The target is RNA 2',3'-cyclic phosphodiesterase from Alicyclobacillus, possibly a single domain of it. The binding site is a helical surface with β-strands alongside, and the binder is a 64-residue miniprotein.

Target sequence: MTAVARLFIGVELDAAAKETLRRWQDRLRAWGVTARWTRAPLLHMTVLFLGEVPETDVDAVAAASTYMLAEEQAVVLTVDRLGMFWRNRILWAGTPPACAAEFARVHHRLAAGLRADLGLVIDDRPFQAHITLARDLHRPFPTDWLRHPGFPDAGFCMPVNALALFASERPAGQVVHRALVRLPFGRSAGRC

Starting binder sequence: MPSRFEVVEVHARLRGRDRVFHFVIPRGTDPREIERRIRRFFRRFRARHKISDLKLGIRIKRVR

Modelled complex:
Amino acid sequence: MTAVARLFIGVELDAAAKETLRRWQDRLRAWGVTARWTRAPLLHMTVLFLGEVPETDVDAVAAASTYMLAEEQAVVLTVDRLGMFWRNRILWAGTPPACAAEFARVHHRLAAGLRADLGLVIDDRPFQAHITLARDLHRPFPTDWLRHPGFPDAGFCMPVNALALFASERPAGQVVHRALVRLPFGRSAGRC
Amino acid sequence: MPSRFEVVEVHARLRGRDRVFHFVIPRGTDPREIERRIRRFFRRFRARHKISDLKLGIRIKRVR
């Protein structure tokens, strides 16, 4: 039996960001969107999914990732739109293209470094910056609802001075994303 | 219950700068094995990144 850890590197959202997203979820629910809504402790943005990694290979992931980020400029996370991956029935909060491009740069740096330094097998599907708000979305809906006067907020802006290495665990059958360690950027983010 | 992992903090001198590396290790791993894995990582890392000015002074400090 080979023990594995299900790992990803991502952004921990602060309390204010999570509260904004909770209000978005509540308004969409009140407007009739039917889905399985992401619980506040699970709200996050994945930067690099690593999948199941044998526990004997986990030891160096944080070390190599820290080295990769030590020369990188921290990113300001701006969330200002809704979207969906309809094929997957996922509703998400999204970023402007410029913010998405910054996180894509970080994603590619980490993926290339972890492949080169550790030989990890990493999925090469295109990076799409998003925060999952709900799954099992019952039907598609217009994503321009953020502009509707009844929508509670226009979004949020959050400096991201560190990523976290997460393990996805399912104690007692419920998903938990446990932050194992923080991975600081070499240079602090600008202001919102 | 605590994670089935622990974090081991390693201090190394790299290109004239002190750097902190974190290793995520299964809880209960033999300390000699931890040190062996860390030294193997730095041996490979130094070669791959062509680091000629690495001074390896490993001080292992467990963190929660």

The site takes in the target's mostly helical stretch from E55 to E71, nearby A116 and D117, and strand residues including A5, E169 and R178 to P184. The binder meets it with two strands and a helix. All structures and binding effects here are computed predictions, not experimental findings.

A script chooses the mutations. Each mutant is made from, and compared with, the best design so far, called the template.

## H22Y

Binder H22, on the second strand, makes a backbone hydrogen bond with target A63 and rests against V181. If the H22Y mutant were made, would it lose grip on the target?

No, its predicted grip tightens greatly, and it becomes the template. Y22 keeps both contacts and also reaches target T66, L183 and P184. The larger ring probably fills a mostly nonpolar patch between helix and strand that histidine only partly covers.

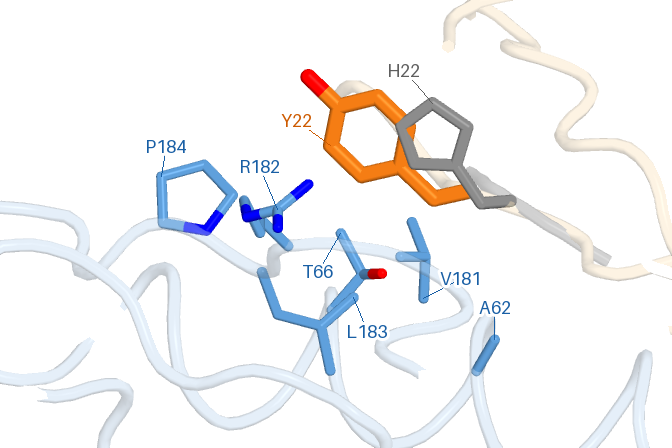
H22Y near target T66, V181, L183 and P184, with the old side chain in gray, the new one in orange and target residues in blue. Dashes in these pictures mark polar contacts in a single prediction; the text goes by what most predictions agree on, which may be fewer bonds.

## F41T

F41, on the binder's helix, lies across target A60, A63 and A64. What is the expected binding outcome of F41T?

Probably diminished binding, so F41 stays. Of the three alanines, threonine touches only A60. A few contacts form elsewhere, but the binder loses salt bridges to target E71 and E169. Alanines offer a low, nonpolar surface, which a small polar side chain seems unable to cover.

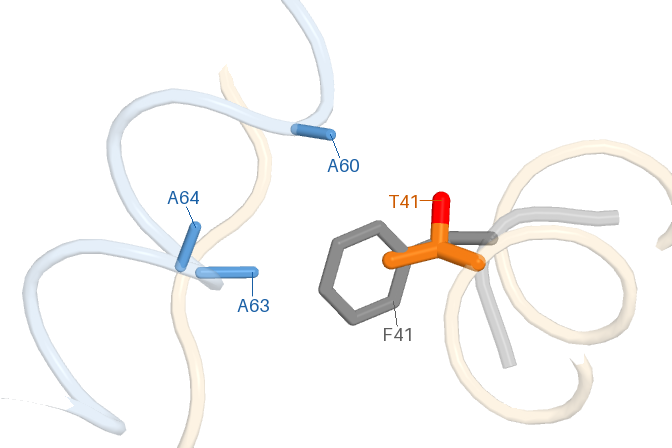
F41T beside target A60, A63 and A64.

## Y22D

Binder Y22 contacts target T66, V181, L183 and P184, while its backbone bonds to A63. How does Y22D change predicted affinity for the target?

It lowers it sharply, and the template is unchanged. D22 retains only the backbone bond and the V181 contact. Aspartate is too short to span the patch, and placing a charge against nonpolar residues probably adds a further cost.

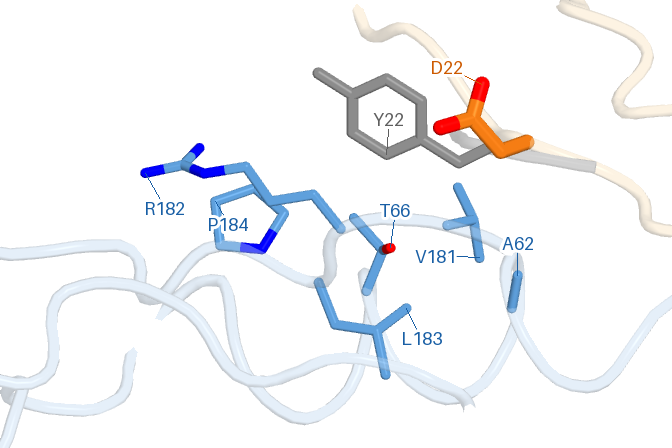
Y22D near target T66, V181, L183 and P184.

## Y22M

Y22M puts a flexible, nonpolar side chain in place of the binder ring that covers target T66, V181, L183 and P184. Gain, loss or no change?

A predicted loss, though a smaller one than with aspartate, and Y22 stays. Methionine also keeps just the A63 backbone bond and the V181 contact. Being nonpolar is apparently not enough here without the breadth of a large ring.

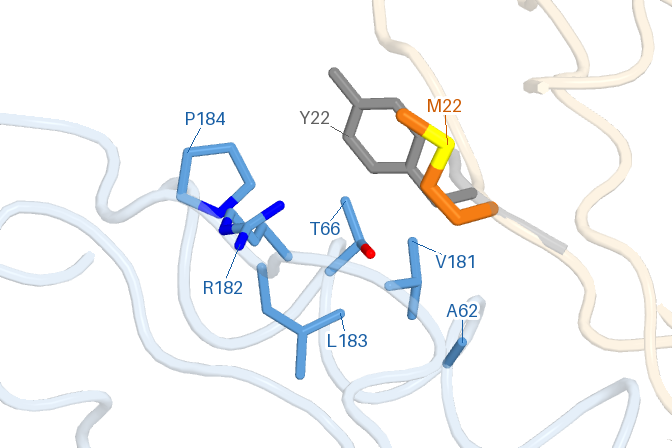
Y22M near target T66, V181, L183 and P184.

## Y22F

Y22F removes only the hydroxyl from the binder tyrosine lying against target T66, V181, L183 and P184. Does it make the binder–target association less stable?

No, modelled stability is about the same, and the template keeps tyrosine. F22 gives up T66 but holds the other three and the backbone bond. Taken together, the substitutions here suggest that a six-membered ring reaching L183 and P184 matters much more than the hydroxyl.

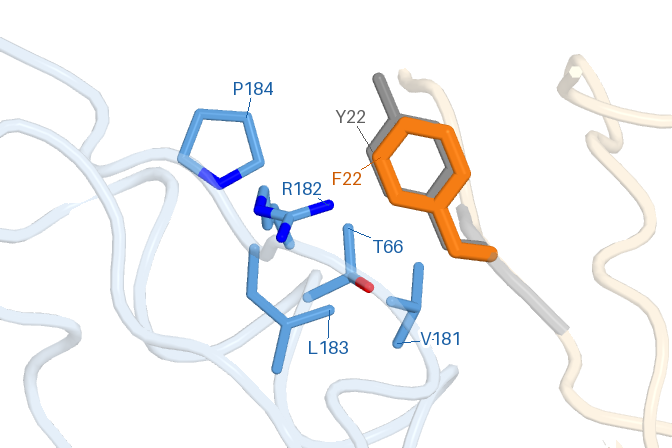
Y22F near target T66, V181, L183 and P184.

## F5V/R17Q/R19W

F5, on the binder's first strand, sits against target E55, V58 and L180. On the second strand, R17 and R19 both form salt bridges with target E71, and R19 also touches Y67. If the template acquired F5V/R17Q/R19W, which way would predicted binding move?

Steeply downward, so none of the three is kept. V5 only grazes target R178 and L180, Q17 has no lasting contact, and W19 lies on Y67 and A70. Both bridges to E71 disappear, as do those from binder R4 to E55 and E169. Lost packing and lost charge pairing could each contribute, and this mutant cannot separate them.

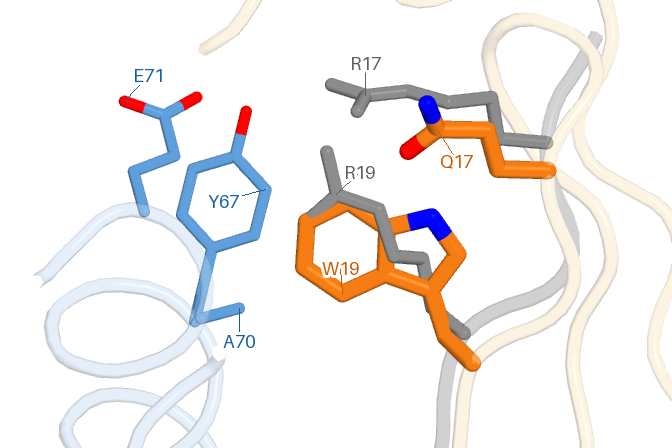
R17Q and R19W near target Y67, A70 and E71.

## F41M

The ring of binder F41 covers target A60, A63 and A64. Would an F41M mutant lose grip on the target?

Yes, its modelled grip loosens a great deal, and F41 stays. Like threonine, methionine reaches only A60. Binder F45 picks up A63 and A64, but Y22 slips away from T66 and L183. The flat ring probably both covers the alanines and helps seat the binder, and the disturbance at Y22 may explain why methionine fares worse than threonine.

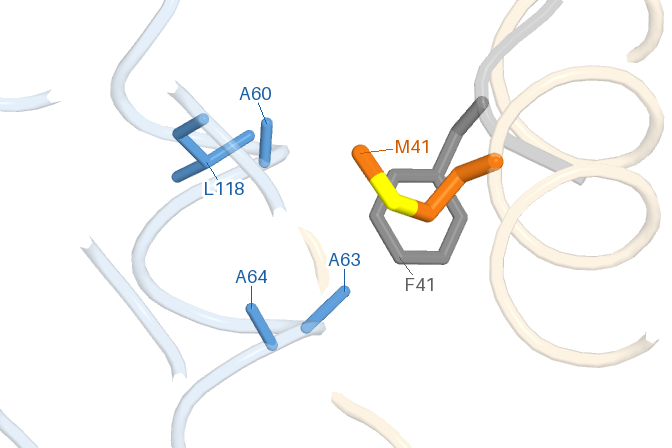
F41M near target A60, A63, A64 and L118.

## R4Y

R4, in the loop at the binder's N-terminus, forms salt bridges with target E55 and E169. What binding outcome is expected from R4Y?

Probably weaker binding, so the template retains R4. Tyrosine finds no stable contact, and binder M1 and R17 also lose their links to target R178 and E71. A pair of glutamates likely favors a long, positive side chain over a neutral ring.

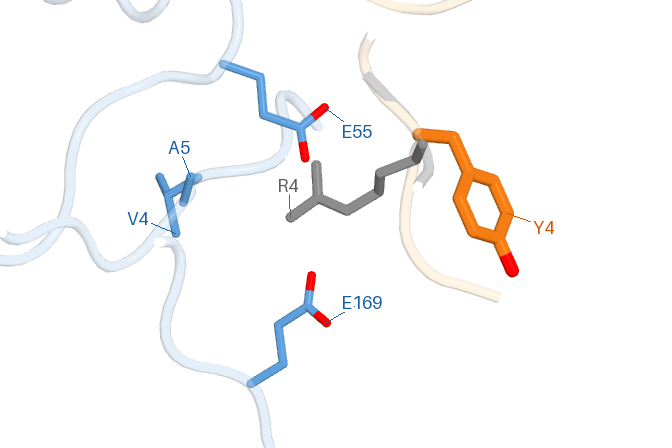
R4Y near target V4, A5, E55 and E169.

## F5W

Binder F5 nestles against target E55, V58 and L180. How does F5W change affinity for the target?

It is predicted to raise it, and this mutant becomes the template. W5 touches the same three residues, so the identity of its partners does not explain the gain, though the larger ring may cover them more fully. Elsewhere, binder R48 gains a hydrogen bond to the backbone of target D117. The M1–R178 bond and R17–E71 bridge are lost, suggesting that neither is essential.

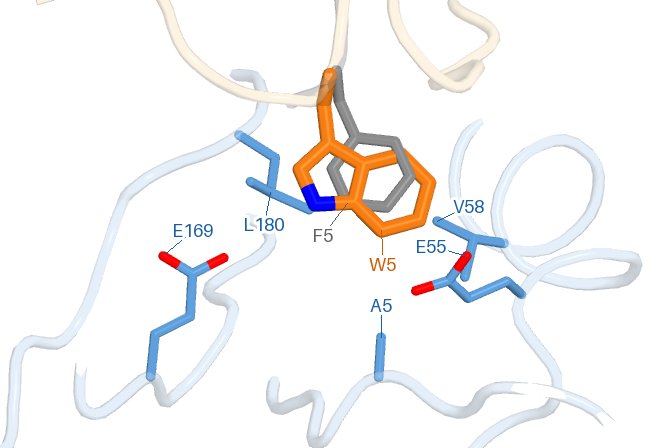
F5W near target A5, E55, V58, E169 and L180.

## I25F

I25, on the binder's second strand, only brushes target D59. Gain, loss or no change from I25F?

Essentially no change in predicted binding, so I25 stays in the template. F25 rests against D59, and binder R37 gains contact with target T56, including a hydrogen bond to its backbone. Binder R48 loses its bond to the D117 backbone, so the changes may offset each other.

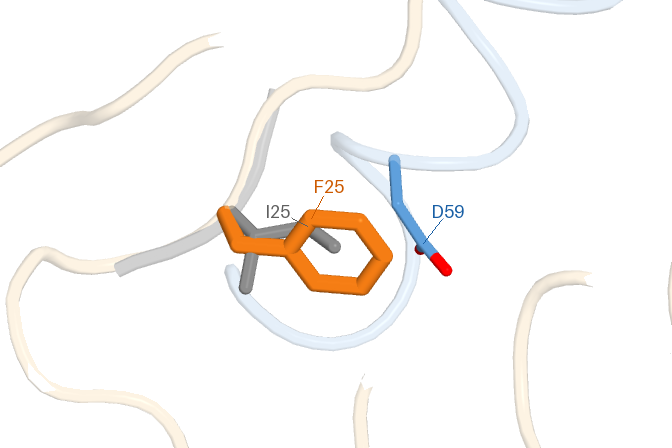
I25F beside target D59.

## P2R/L14I/I25F

P2, in the binder's N-terminal loop, has no regular target contact. L14, on the first strand, grazes target Y67, and I25 grazes D59. Does P2R/L14I/I25F make the association less stable?

No, the modelled association becomes more stable, and all three mutations enter the template. R2 makes no lasting contact, and I14 still only grazes Y67. F25 again meets D59 and R37 again engages T56, this time without the loss at R48. Since I25F alone made little difference, the gain seems to need one or both of the other mutations, but the contacts do not show which.

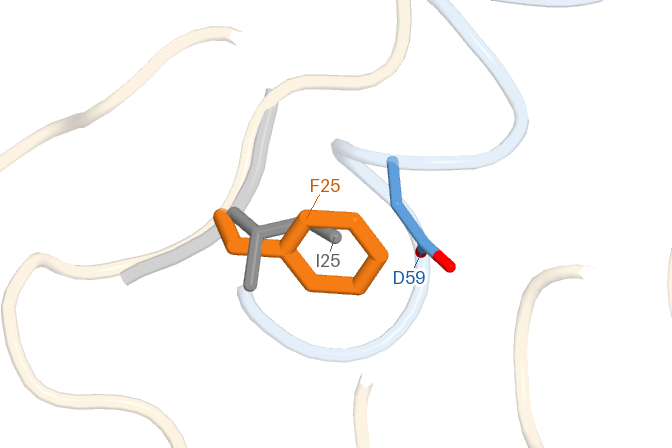
I25F, one of this mutant's three mutations, beside target D59.

## W5F

In the current template, binder W5 contacts target A5, E55, V58 and L180. If W5F restored the original residue, which way would binding move?

Downward, according to the prediction, so W5 stays. Phenylalanine holds E55 and L180 but loses A5 and V58. This agrees with the earlier swap in the opposite direction and supports the idea that the larger ring fills this spot better.

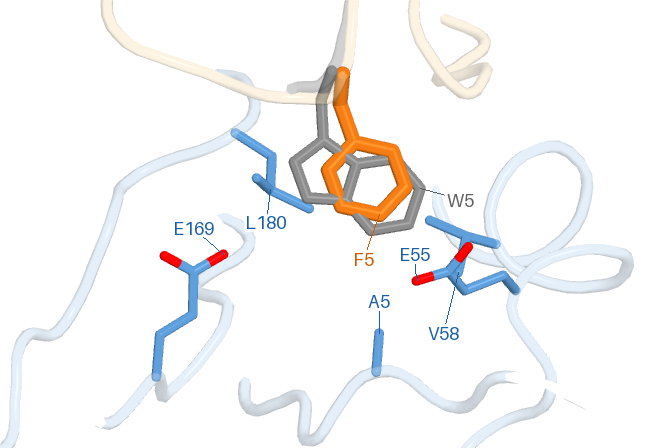
W5F near target A5, E55, V58, E169 and L180.

## I14V

Binder I14 makes only glancing contact with target Y67. If the I14V mutant were made, would it lose grip?

No, its computed grip stays about the same, and the template keeps I14. The shorter valine has no consistent target contact, which suggests that the light touch on Y67 contributes little.

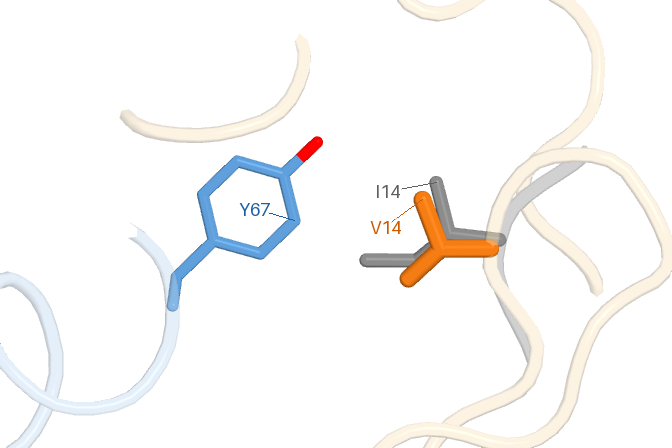
I14V near target Y67.

## F25K

Binder F25 lies against the acidic target residue D59. What is the expected binding outcome of F25K?

Probably much weaker binding, so F25 stays. Despite its opposite charge, lysine forms no salt bridge with D59, nor any other steady contact. Binder R19 also loses target Y67, and Y22 loses a backbone hydrogen bond to T66. Isoleucine and phenylalanine perform similarly here, so nonpolar bulk may help hold the strand in place in a way that lysine cannot.

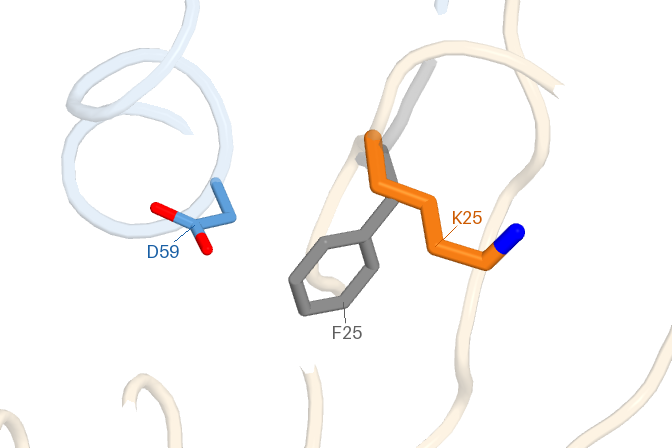
F25K beside target D59.

## P26N

P26, on the binder's second strand, has no persistent contact with the target. How does P26N change predicted affinity?

It leaves it about unchanged, and P26 remains. N26 does form a hydrogen bond with target E55. Such a bond may bring little net benefit because both polar groups could otherwise bond with water.

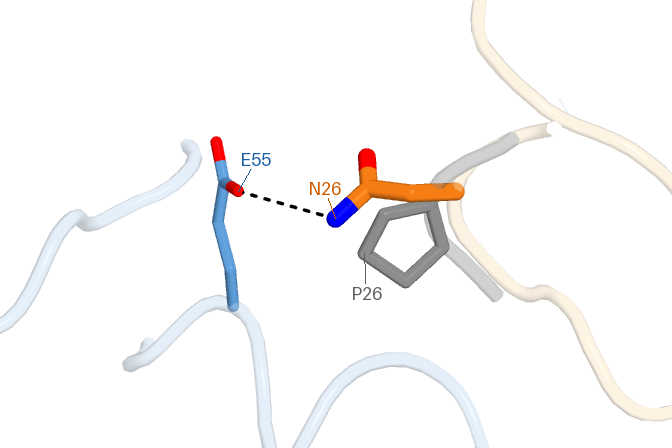
P26N near target E55.

## F21M/F23M/F45A

On the binder's second strand, F21 contacts target A63 and Y67, and F23 contacts D59 and A63. F45, on the binder's helix, leans on Y67. Gain, loss or no change from F21M/F23M/F45A?

A large predicted loss, and the template stands. Both methionines keep the old partners, with M21 adding T66, but A45 no longer reaches the target. Binder Y22 loses its hold on T66, and R19 shifts from Y67 to A70. Removing three rings at once probably loosens the packing against the target helix, though no single mutation can be blamed.

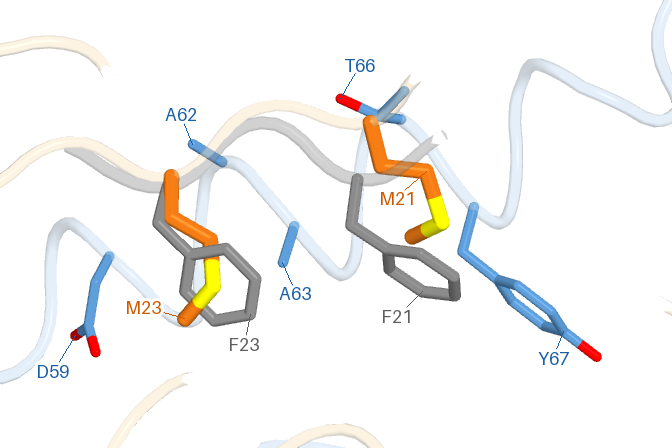
F21M and F23M near target D59, A62, A63, T66 and Y67.

## R19I/F45L/R64N

Binder R19 touches target Y67 and forms a salt bridge with E71, F45 rests on Y67, and the C-terminal R64 has no stable target contact. Does R19I/F45L/R64N make the association less stable?

No, predicted stability is about the same, and the mutations are not carried forward. I19 trades the old contacts for target A70, L45 still meets Y67, and N64 stays clear of the target. Among other shifts, binder R48 gains a salt bridge with D117. The E71 bridge and the ring at position 45 appear replaceable in this combination, although gains may be masking losses.

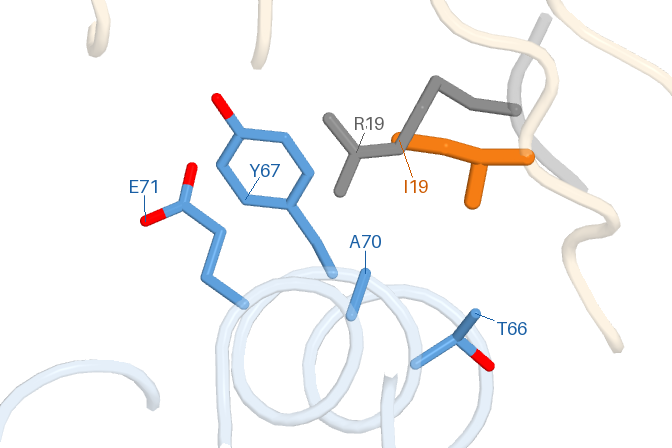
R19I near target T66, Y67, A70 and E71.

## The resulting design

The best design overall is the template reached with P2R/L14I/I25F, which differs from the start by P2R/F5W/L14I/H22Y/I25F. It is predicted to bind far better than the starting binder, and its interface is modelled with confidence.

Final binder sequence: MRSRWEVVEVHARIRGRDRVFYFVFPRGTDPREIERRIRRFFRRFRARHKISDLKLGIRIKRVR

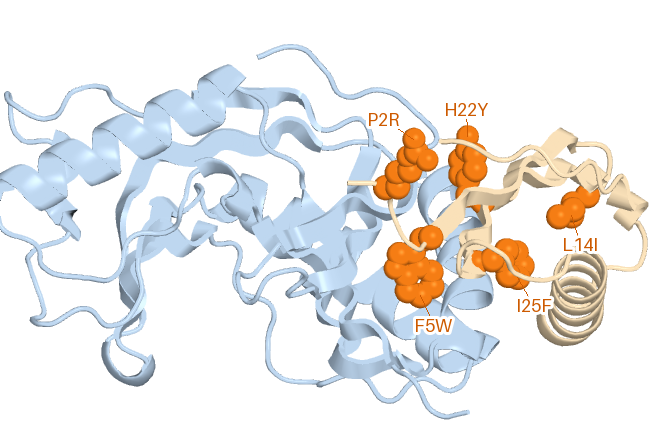
The whole final complex, with the target in pale blue, the binder in pale orange and side chains that differ from the start as orange spheres.

## What does this target want from a binder?

Above all, the predictions favor broad aromatic side chains at three binder positions. Position 22 wants tyrosine or phenylalanine to reach target V181, L183 and P184. Position 41 wants phenylalanine across A60, A63 and A64, and position 5 prefers tryptophan against A5, E55, V58 and L180. They also favor arginine at 4, paired with E55 and E169, and a bulky nonpolar residue at 25. Binder F21, F23 and F45 are supported only as a group, with leucine tolerated at 45 in one combination.

The final model also has backbone hydrogen bonds from binder Y22 and V24 to target A63 and D59, a salt bridge from R37 to D59, and contacts from R48 and H49 around A116 and D117. The side chains at 24, 37, 48 and 49 are never varied, so their importance is untested. Positions 14, 19 and 26 look more forgiving.

The predictions argue against replacing the rings at 22 and 41 with small or flexible side chains, putting aspartate at 22 or lysine at 25, and removing the charge at 4. An extra hydrogen bond or a nearby opposite charge does not by itself promise better predicted binding.